# Side-chain changes in a minibinder against a putative quinol monooxygenase

A methionine at the end of a helix lay at the heart of the site on this target, a putative quinol monooxygenase from Synechococcaceae. A 63-residue minibinder covered it and the surrounding surface with two helices.

Target sequence: MKRLDSCISVYPAFQIKPGREQDIRALLRVIIERAENEPGTEIFSMAYLEDKLFLRESYTDIEGFKAHLQSVGDIIGDFFSMLVLEDLYVIAPASAIDEMNALMKSMNMQAGLYALEGGFAR

Starting binder sequence: SRRPLTDAEIESYAEPHRELIRFIAPGGELSDSDRELVAIVITVAAYHADLTPEEVAEIERLL

In silico complex, binder last:
């Protein structure tokens, strides 16, 4: 049975700093292992193009996203120290847009925020 | 458990962090978990503000 899509989805695109490619890969292996054990994390995928990194992240709701930040909170500084954020897109239910905006602003991250209009997940 | 914001905490937060706190603590109380979240958010913000790792570490110590 498919369900209506209600996920918080986050799509950051990064430039990896020179010489940090293997460090990022090692750190993402830790992050994805933690994410796999987070009950509110639906998708966590990493994709590379040369020295660029693109993440596809989906969370059941905003509490799932917050829990992910806490789950990796001890290493998130190291993670951002090796990257330059180039683009960020967020899809969220209309009811969560304002709080997601507050979170992104609080992290000093400029995001394109899009309110979910429809969709499904299997 | 949720606790009232201290005067020091209130003084330490500026926009945009105050906006976030309005969402998570509308009654003026934060859990320890929420305080941890705010600290993480501020740490990430520091990396986007072109701070040195030493400056980031000092911000983290103060939270």
């Amino acid at each position: 049975m498919k369900r209506l899509d209600s996920c918080i989805s986050v799509y950051p695109a990064f430039q990896i700093k020179p010489g940090r490619e293997q460090d990022i890969r090692a750190l993402l292996r830790v992050i994805i292992e933690r994410a796999e054990n987070e009950p509110g994390t639906e998708i966590f995928s990493m994709a590379y193009l040369e020295d660029k990194l693109f993440l596809r992240e989906s969370y059941t709701d905003i509490e799932g996203f917050k829990a992910h930040l806490q789950s990796v909170g001890d290493i998130i500084g190291d993670f951002f120290s090796m990257l330059v954020l180039e683009d960020l897109y967020v899809i969220a239910p209309a009811s969560a847009i304002d709080e997601m905006n507050a979170l992104m602003k609080s992290m000093n991250m400029q995001a394109g925020l899009y309110a979910l209009e429809g969709g499904f997940a299997r | 458990s949720r606790r009232p914001l201290t005067d020091a905490e209130i003084e330490s937060y500026a926009e945009p962090h105050r906006e976030l706190i309005r969402f998570i603590a509308p009654g003026g109380e934060l859990s320890d978990s929420d305080r941890e979240l705010v600290a993480i958010v501020i740490t990430v913000a520091a990396y986007h503000a072109d701070l040195t790792p030493e400056e980031v570490a000092e911000i983290e110590r103060l939270l």

The binder's first helix ran along target residues Asp98 to Ser106. Its second crossed the target's Lys66 to Ser81 stretch and met that methionine, Met107. All structures and outcomes here were computed predictions, and none was tested experimentally.

1. The first design changed alanine 45 to leucine in the binder's second helix, where the alanine had touched target Met107. Predicted affinity rose sharply, and this design became the incumbent, the best so far and the basis for further changes. Leu45 reached target Asn108 as well as Met107, although a few contacts elsewhere were lost. The longer side chain probably filled space that a methyl group had left empty.

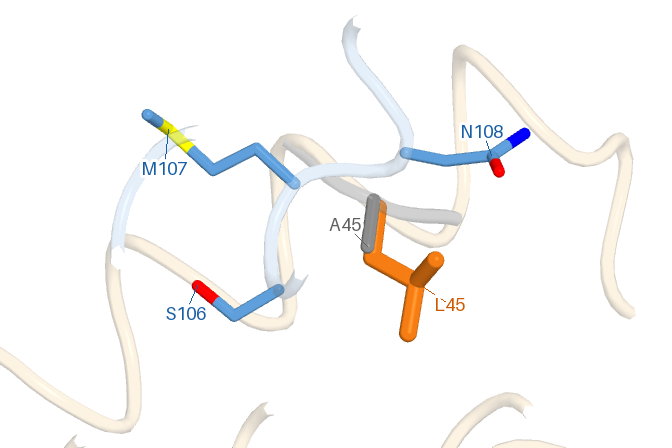
Alanine 45 to leucine, with the old side chain in gray, the new one in orange, and target Ser106, Met107 and Asn108 in blue. Throughout, dashed lines are the polar contacts of just the one model drawn; the text counts only contacts that most of the models share.

2. The binder was changed from leucine 45 to isoleucine, at its contact with target Met107 and Asn108. What followed was a large impairment of modelled binding. Ile45 kept both partners, but binder His48 lost a hydrogen bond to the Met107 backbone. Isoleucine branches closer to the main chain than leucine does, which may have disturbed the seating of the helix.

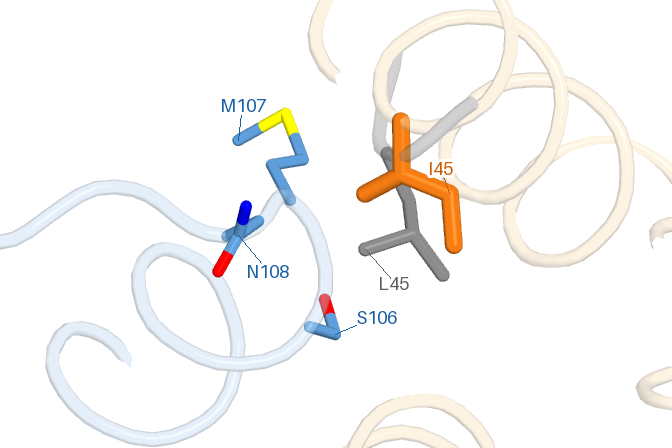
Leucine 45 to isoleucine, beside target Ser106, Met107 and Asn108.

3. In the binder's first helix, Phe23 lay against target Asp98, Glu99 and Ala102. For the phenylalanine 23 to tyrosine variant, the interface was predicted to bind about as well, and the incumbent stayed. Tyr23 met the same three residues, suggesting that the ring did the work and the hydroxyl added little.

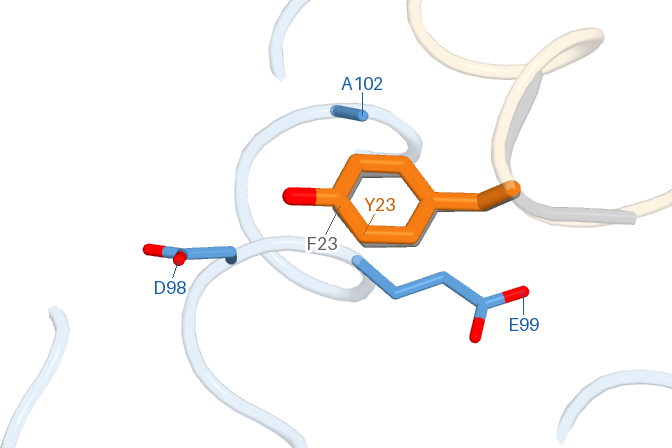
Phenylalanine 23 to tyrosine, with target Asp98, Glu99 and Ala102.

4. Changing phenylalanine 23 to methionine removed the ring that rested on target Asp98, Glu99 and Ala102. With methionine installed, the binder proved far inferior in the prediction. Both Met23 and binder Glu19 lost touch with Ala102. A flexible chain, although hydrophobic, apparently could not cover this helical surface as a flat ring did.

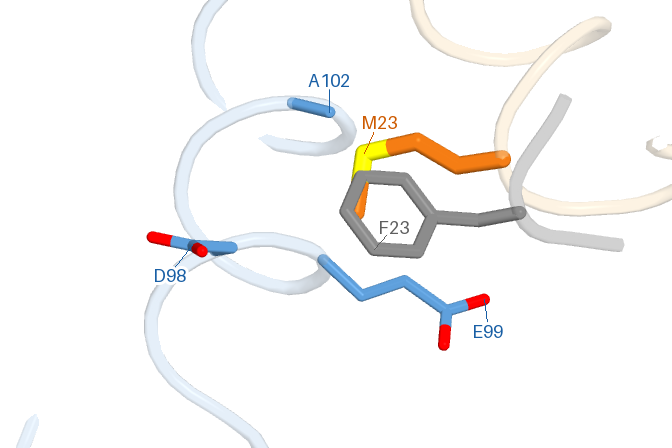
Phenylalanine 23 to methionine, with target Asp98, Glu99 and Ala102.

5. Binder Leu45 still bridged target Met107 and Asn108. Once leucine 45 was changed to valine, binding was expected to be much poorer. The binder could no longer be placed reliably on the target. Valine shares isoleucine's early branching and is shorter, so leucine's shape and reach probably both mattered.

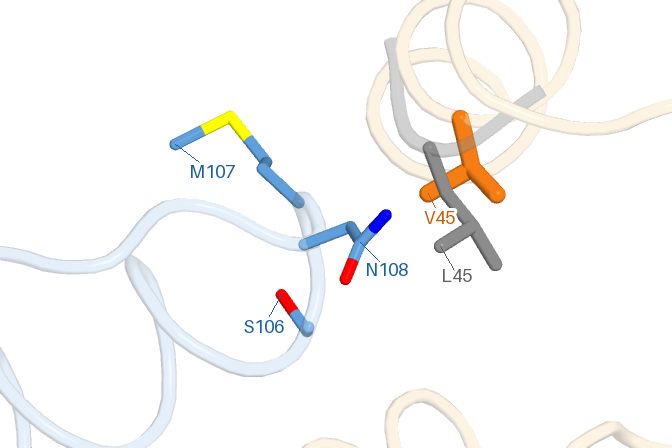
Leucine 45 to valine, near target Ser106, Met107 and Asn108.

6. The change of phenylalanine 23 to lysine modified the contact with target Asp98, Glu99 and Ala102, and computed affinity fell steeply. No trustworthy bound arrangement emerged. A positive charge might seem suited to two acidic neighbours, but any attraction apparently failed to make up for the missing ring.

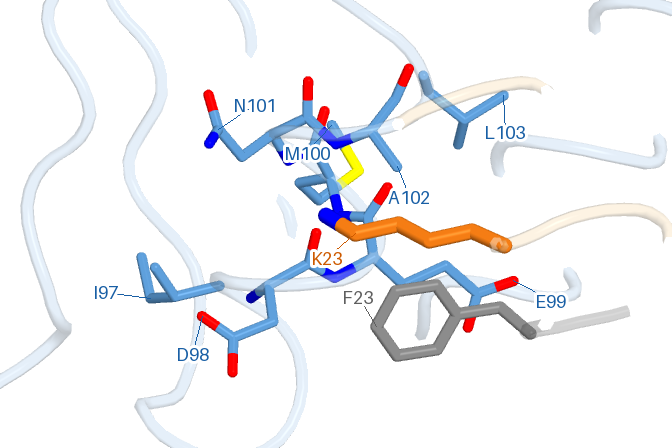
Phenylalanine 23 to lysine, laid onto the earlier design's pose beside target Ile97 through Leu103.

7. The second helix was changed from tyrosine 47 to serine, removing a ring that touched target Gly77 and Ser81. There was essentially no net effect on predicted binding, and the change was not kept. Ser47 hydrogen-bonded to the Gly77 backbone and touched target Phe80, while binder Glu19 gained a salt bridge to target Lys105. Lost contacts at binder Ile40 and His48 may have offset those gains.

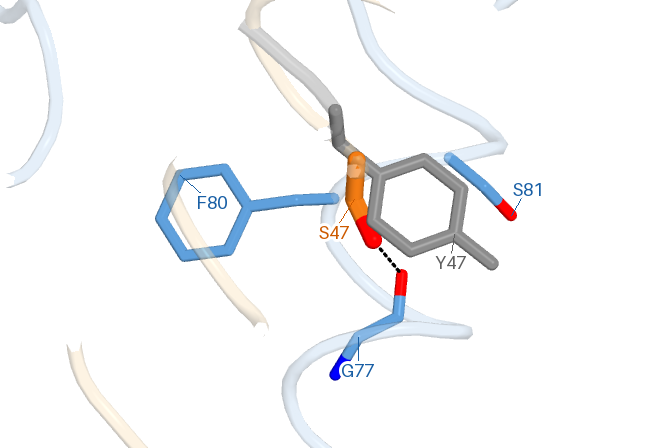
Tyrosine 47 to serine, with target Gly77, Phe80 and Ser81.

8. Binder Glu19, in the first helix, touched only target Ala102. For the glutamate 19 to methionine variant, the modelled interface bound far worse. The complex was too uncertain to interpret, and the single original contact hardly explained so large a loss. The carboxylate may have mattered through its attraction to nearby target Lys105.

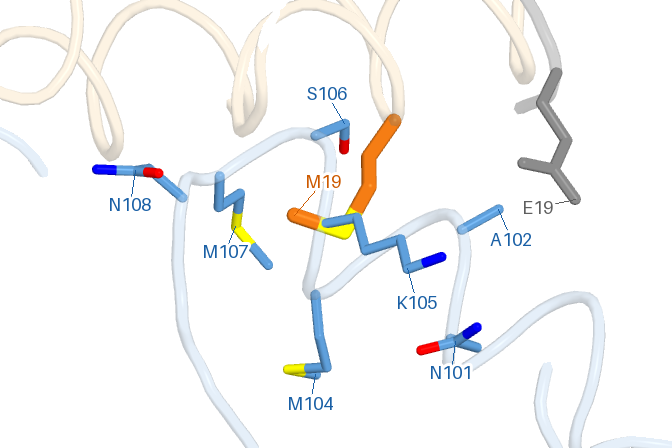
Glutamate 19 to methionine, superimposed on the earlier design's pose near target Ala102, Lys105 and Ser106.

9. Leucine 37 to phenylalanine enlarged a second-helix side chain that rested on target Lys66 and Leu69. With the ring installed, the binder was predicted to be roughly equivalent, so leucine stayed. Phe37 kept both partners and added target Gln70 and Leu103, and binder Val41 also reached Leu103. There seemed to be room for a larger hydrophobic group, but little reward for it.

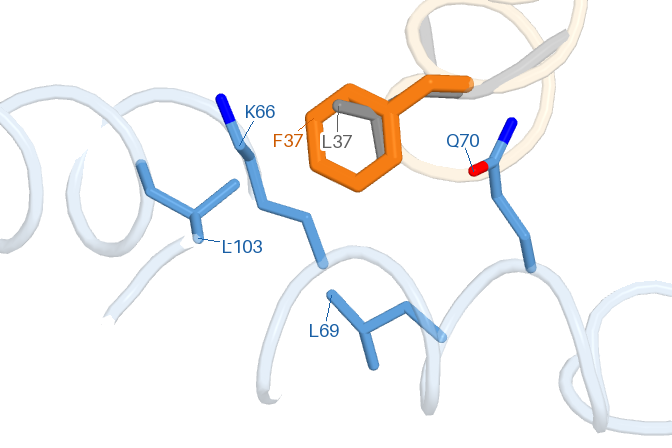
Leucine 37 to phenylalanine, among target Lys66, Leu69, Gln70 and Leu103.

10. When leucine 37 was changed to asparagine, at the same contact with target Lys66 and Leu69, binding was expected to be far poorer. No dependable placement of the binder was found. Asparagine resembles leucine in outline, but its polar amide was probably a poor partner for Leu69 and the aliphatic stem of Lys66.

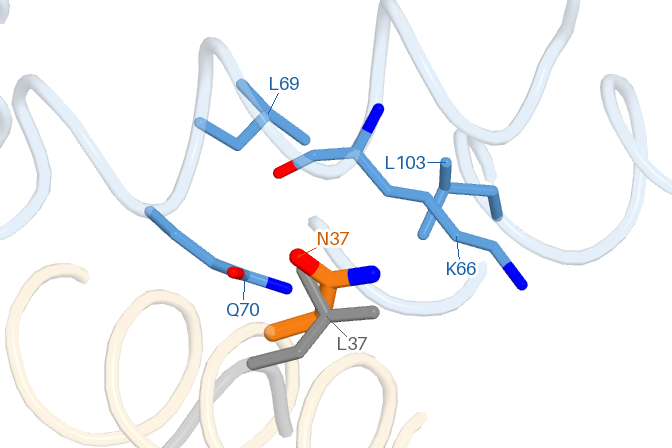
Leucine 37 to asparagine, among target Lys66, Leu69, Gln70 and Leu103.

11. The first helix was modified through leucine 20 to tyrosine, where the leucine had leaned on target Leu103, and predicted affinity dropped a long way. Tyr20 touched target Glu99, Ala102 and Leu103 and hydrogen-bonded to Glu99, but binder Glu19 and Phe23 both came off Ala102. The bulkier residue seemed to have made its contacts at its neighbours' expense.

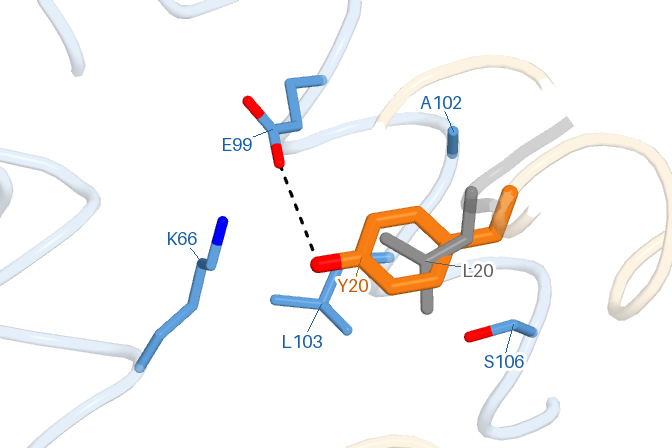
Leucine 20 to tyrosine, with target Lys66, Glu99, Ala102, Leu103 and Ser106.

12. The binder was changed from tyrosine 47 to glutamate, where it met target Gly77 and Ser81. Modelled binding came out much the same, and the incumbent stood. Glu47 kept both contacts, while binder Ile40 lost target Ile76. Since aromatic, small polar and acidic residues all served similarly, this side chain probably contributed little that was specific.

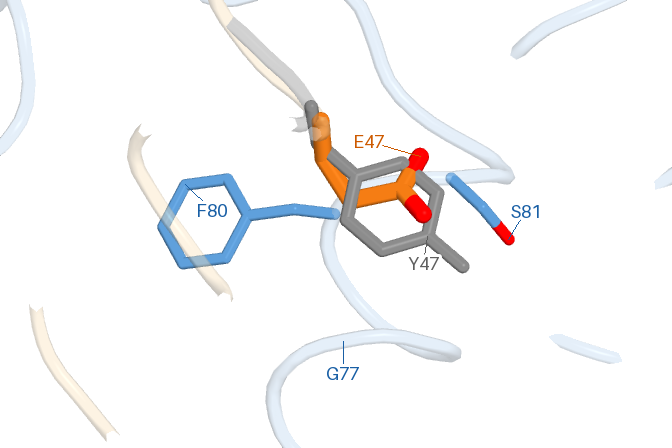
Tyrosine 47 to glutamate, beside target Gly77, Phe80 and Ser81.

13. Glutamate 19 to serine shortened the binder side chain lying against target Ala102. For this variant, the interface was computed to bind much worse. It gave no convincing complex to inspect. Neither a hydrophobic nor a small polar residue had stood in for glutamate, which hinted that its charge mattered.

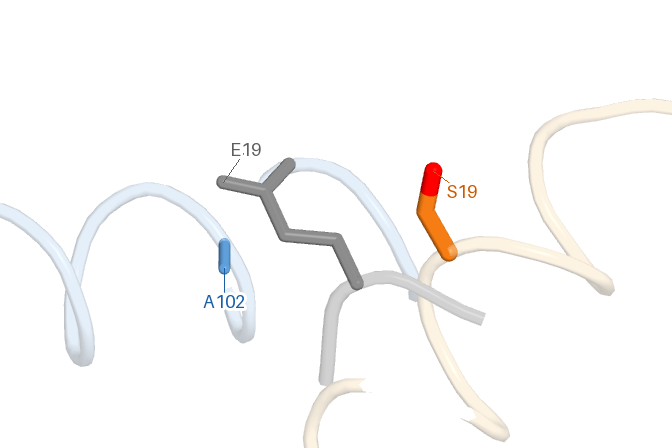
Glutamate 19 to serine, next to target Ala102.

14. Phenylalanine 23 to glutamate put an acid where the ring had covered target Asp98, Glu99 and Ala102. With it installed, the binder was predicted to be inferior. Glu23 held only Glu99, and binder Glu19 lost Ala102, although binder Ile24 and Glu36 picked up contacts. The penalty was milder than with lysine or methionine, so loss of the ring explained the series better than charge did.

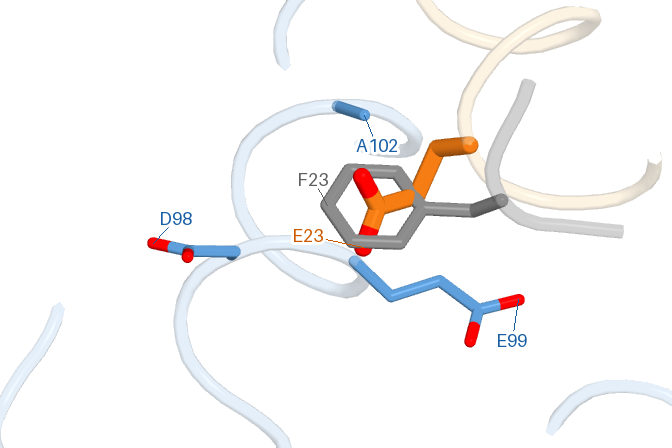
Phenylalanine 23 to glutamate, with target Asp98, Glu99 and Ala102.

15. Binder Pro16 sat in the first helix against target Lys105 and Ser106. Once proline 16 was changed to asparagine, binding was expected to be better, and this design, which also carried Leu45, became the incumbent. Asn16 touched Lys105 and made a backbone hydrogen bond to Ser106, while binder Glu19 exchanged its Ala102 contact for a salt bridge to Lys105. Removing proline's constraint may have let this segment settle more favourably.

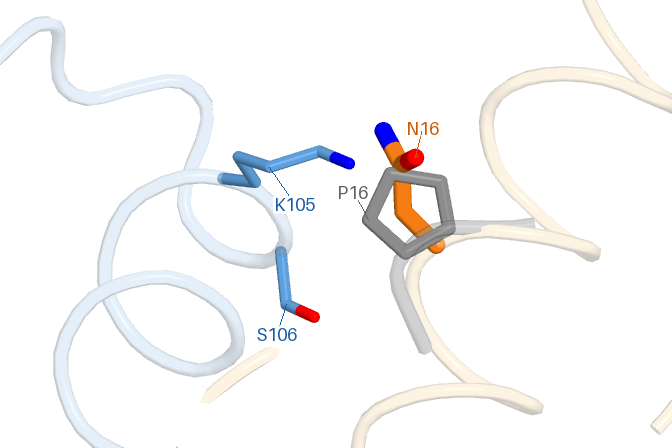
Proline 16 to asparagine, beside target Lys105 and Ser106.

16. Valine 44 to isoleucine added a carbon where the second helix met target Ile76, Phe80 and Met107. Predicted affinity held about steady, and valine was retained. Ile44 touched the same hydrophobic trio, which valine probably already covered adequately.

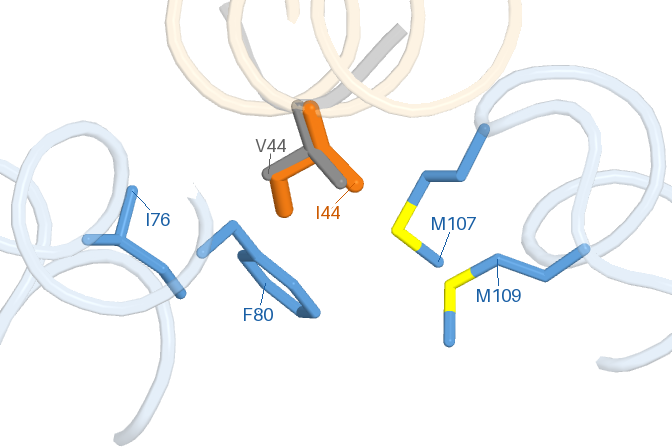
Valine 44 to isoleucine, with target Ile76, Phe80, Met107 and Met109.

17. One turn back along that helix, the binder was changed from isoleucine 40 to phenylalanine, at its contact with target Gln70, Gly73 and Ile76. What followed was impaired binding in the model. Phe40 reached target Leu69 and Met107 but left Gln70, and binder Ser33 lost a hydrogen bond to that glutamine. The ring may have been too bulky for the close approach that Gly73 allowed.

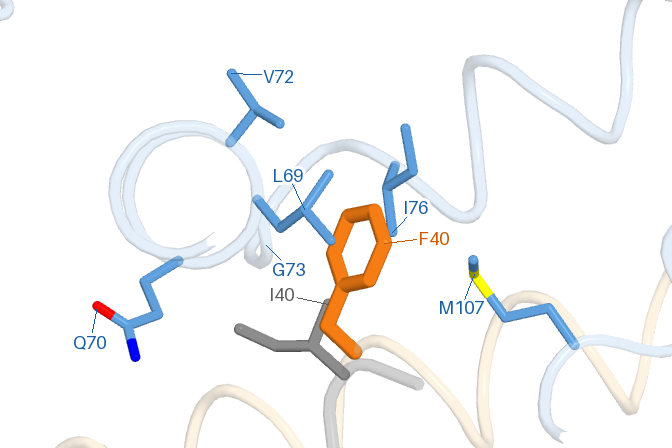
Isoleucine 40 to phenylalanine, among target Leu69, Gln70, Gly73, Ile76 and Met107.

18. Binder His48, late in the second helix, touched target Phe80, Asn108 and Met109 and hydrogen-bonded to the Met107 backbone. For the histidine 48 to tryptophan variant, the predicted interface bound about the same, leaving the incumbent in place. Trp48 extended to the target's Phe14, Leu83, Val84 and Leu85 but gave up Asn108 and the hydrogen bond. The wider hydrophobic contact perhaps only balanced those losses.

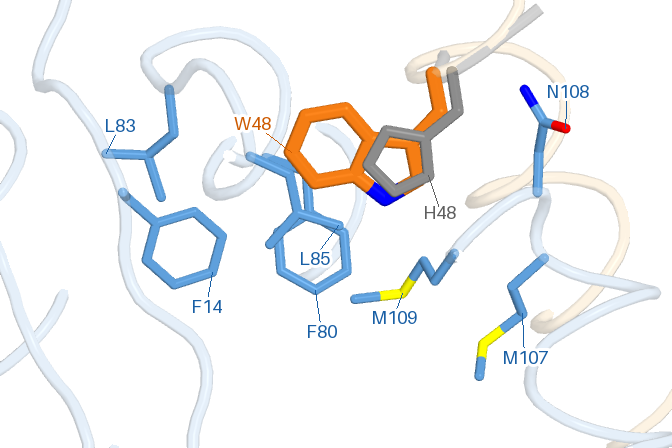
Histidine 48 to tryptophan, with target Phe14, Phe80, Leu83, Leu85 and Met107 through Met109.

19. Histidine 48 to glutamine replaced the same ring, which contacted target Phe80, Asn108, Met109 and the Met107 backbone. With glutamine installed, the binder was predicted to be superior and became the incumbent. Gln48 lay against Phe80, Met107 and Met109 without the hydrogen bond, and binder Tyr13 gained contact with Asn108. A flexible side chain may have fitted more easily here, though the contacts did not settle the reason.

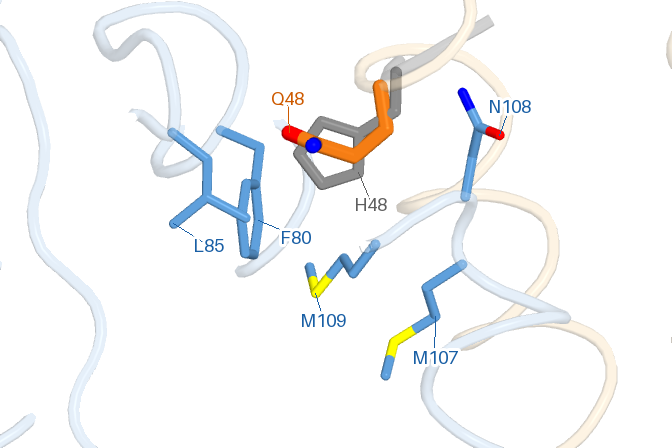
Histidine 48 to glutamine, with target Phe80, Leu85, Met107, Asn108 and Met109.

The best design overall combined alanine 45 to leucine, proline 16 to asparagine and histidine 48 to glutamine. It was predicted to bind far better than the starting design, and its interface was modelled with confidence.

Final binder sequence: SRRPLTDAEIESYAENHRELIRFIAPGGELSDSDRELVAIVITVLAYQADLTPEEVAEIERLL

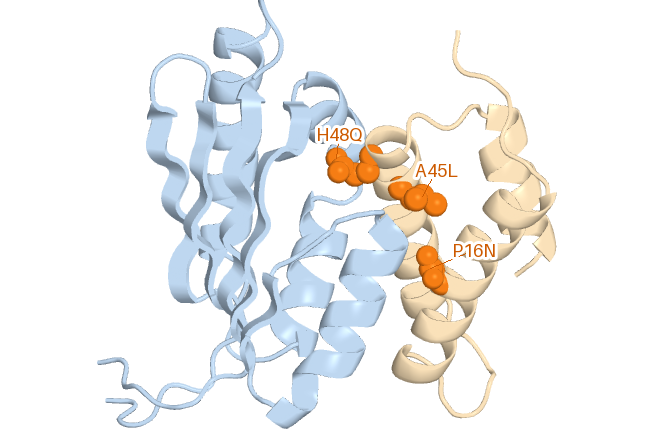
The final complex, with the target in pale blue, the binder in pale orange and the side chains that differ from the start as orange spheres.

Taken together, the predictions favoured a hydrophobic face on the binder's second helix, with Val41, Val44 and Leu45 gathered around target Met107. Position 45 preferred leucine to small or beta-branched residues, whereas 44 accepted valine or isoleucine. Position 37 took leucine or phenylalanine but not asparagine, and 40 did better with isoleucine than with phenylalanine. Glutamine was the best residue tried at 48, and 47 was permissive.

On the binder's first helix, the predictions favoured an aromatic ring at 23, leucine at 20, and Asn16 with Glu19 beside target Lys105. They argued against giving up that ring or that glutamate, and against bulky aromatics at 20 and 40, where new contacts came at the cost of neighbouring ones.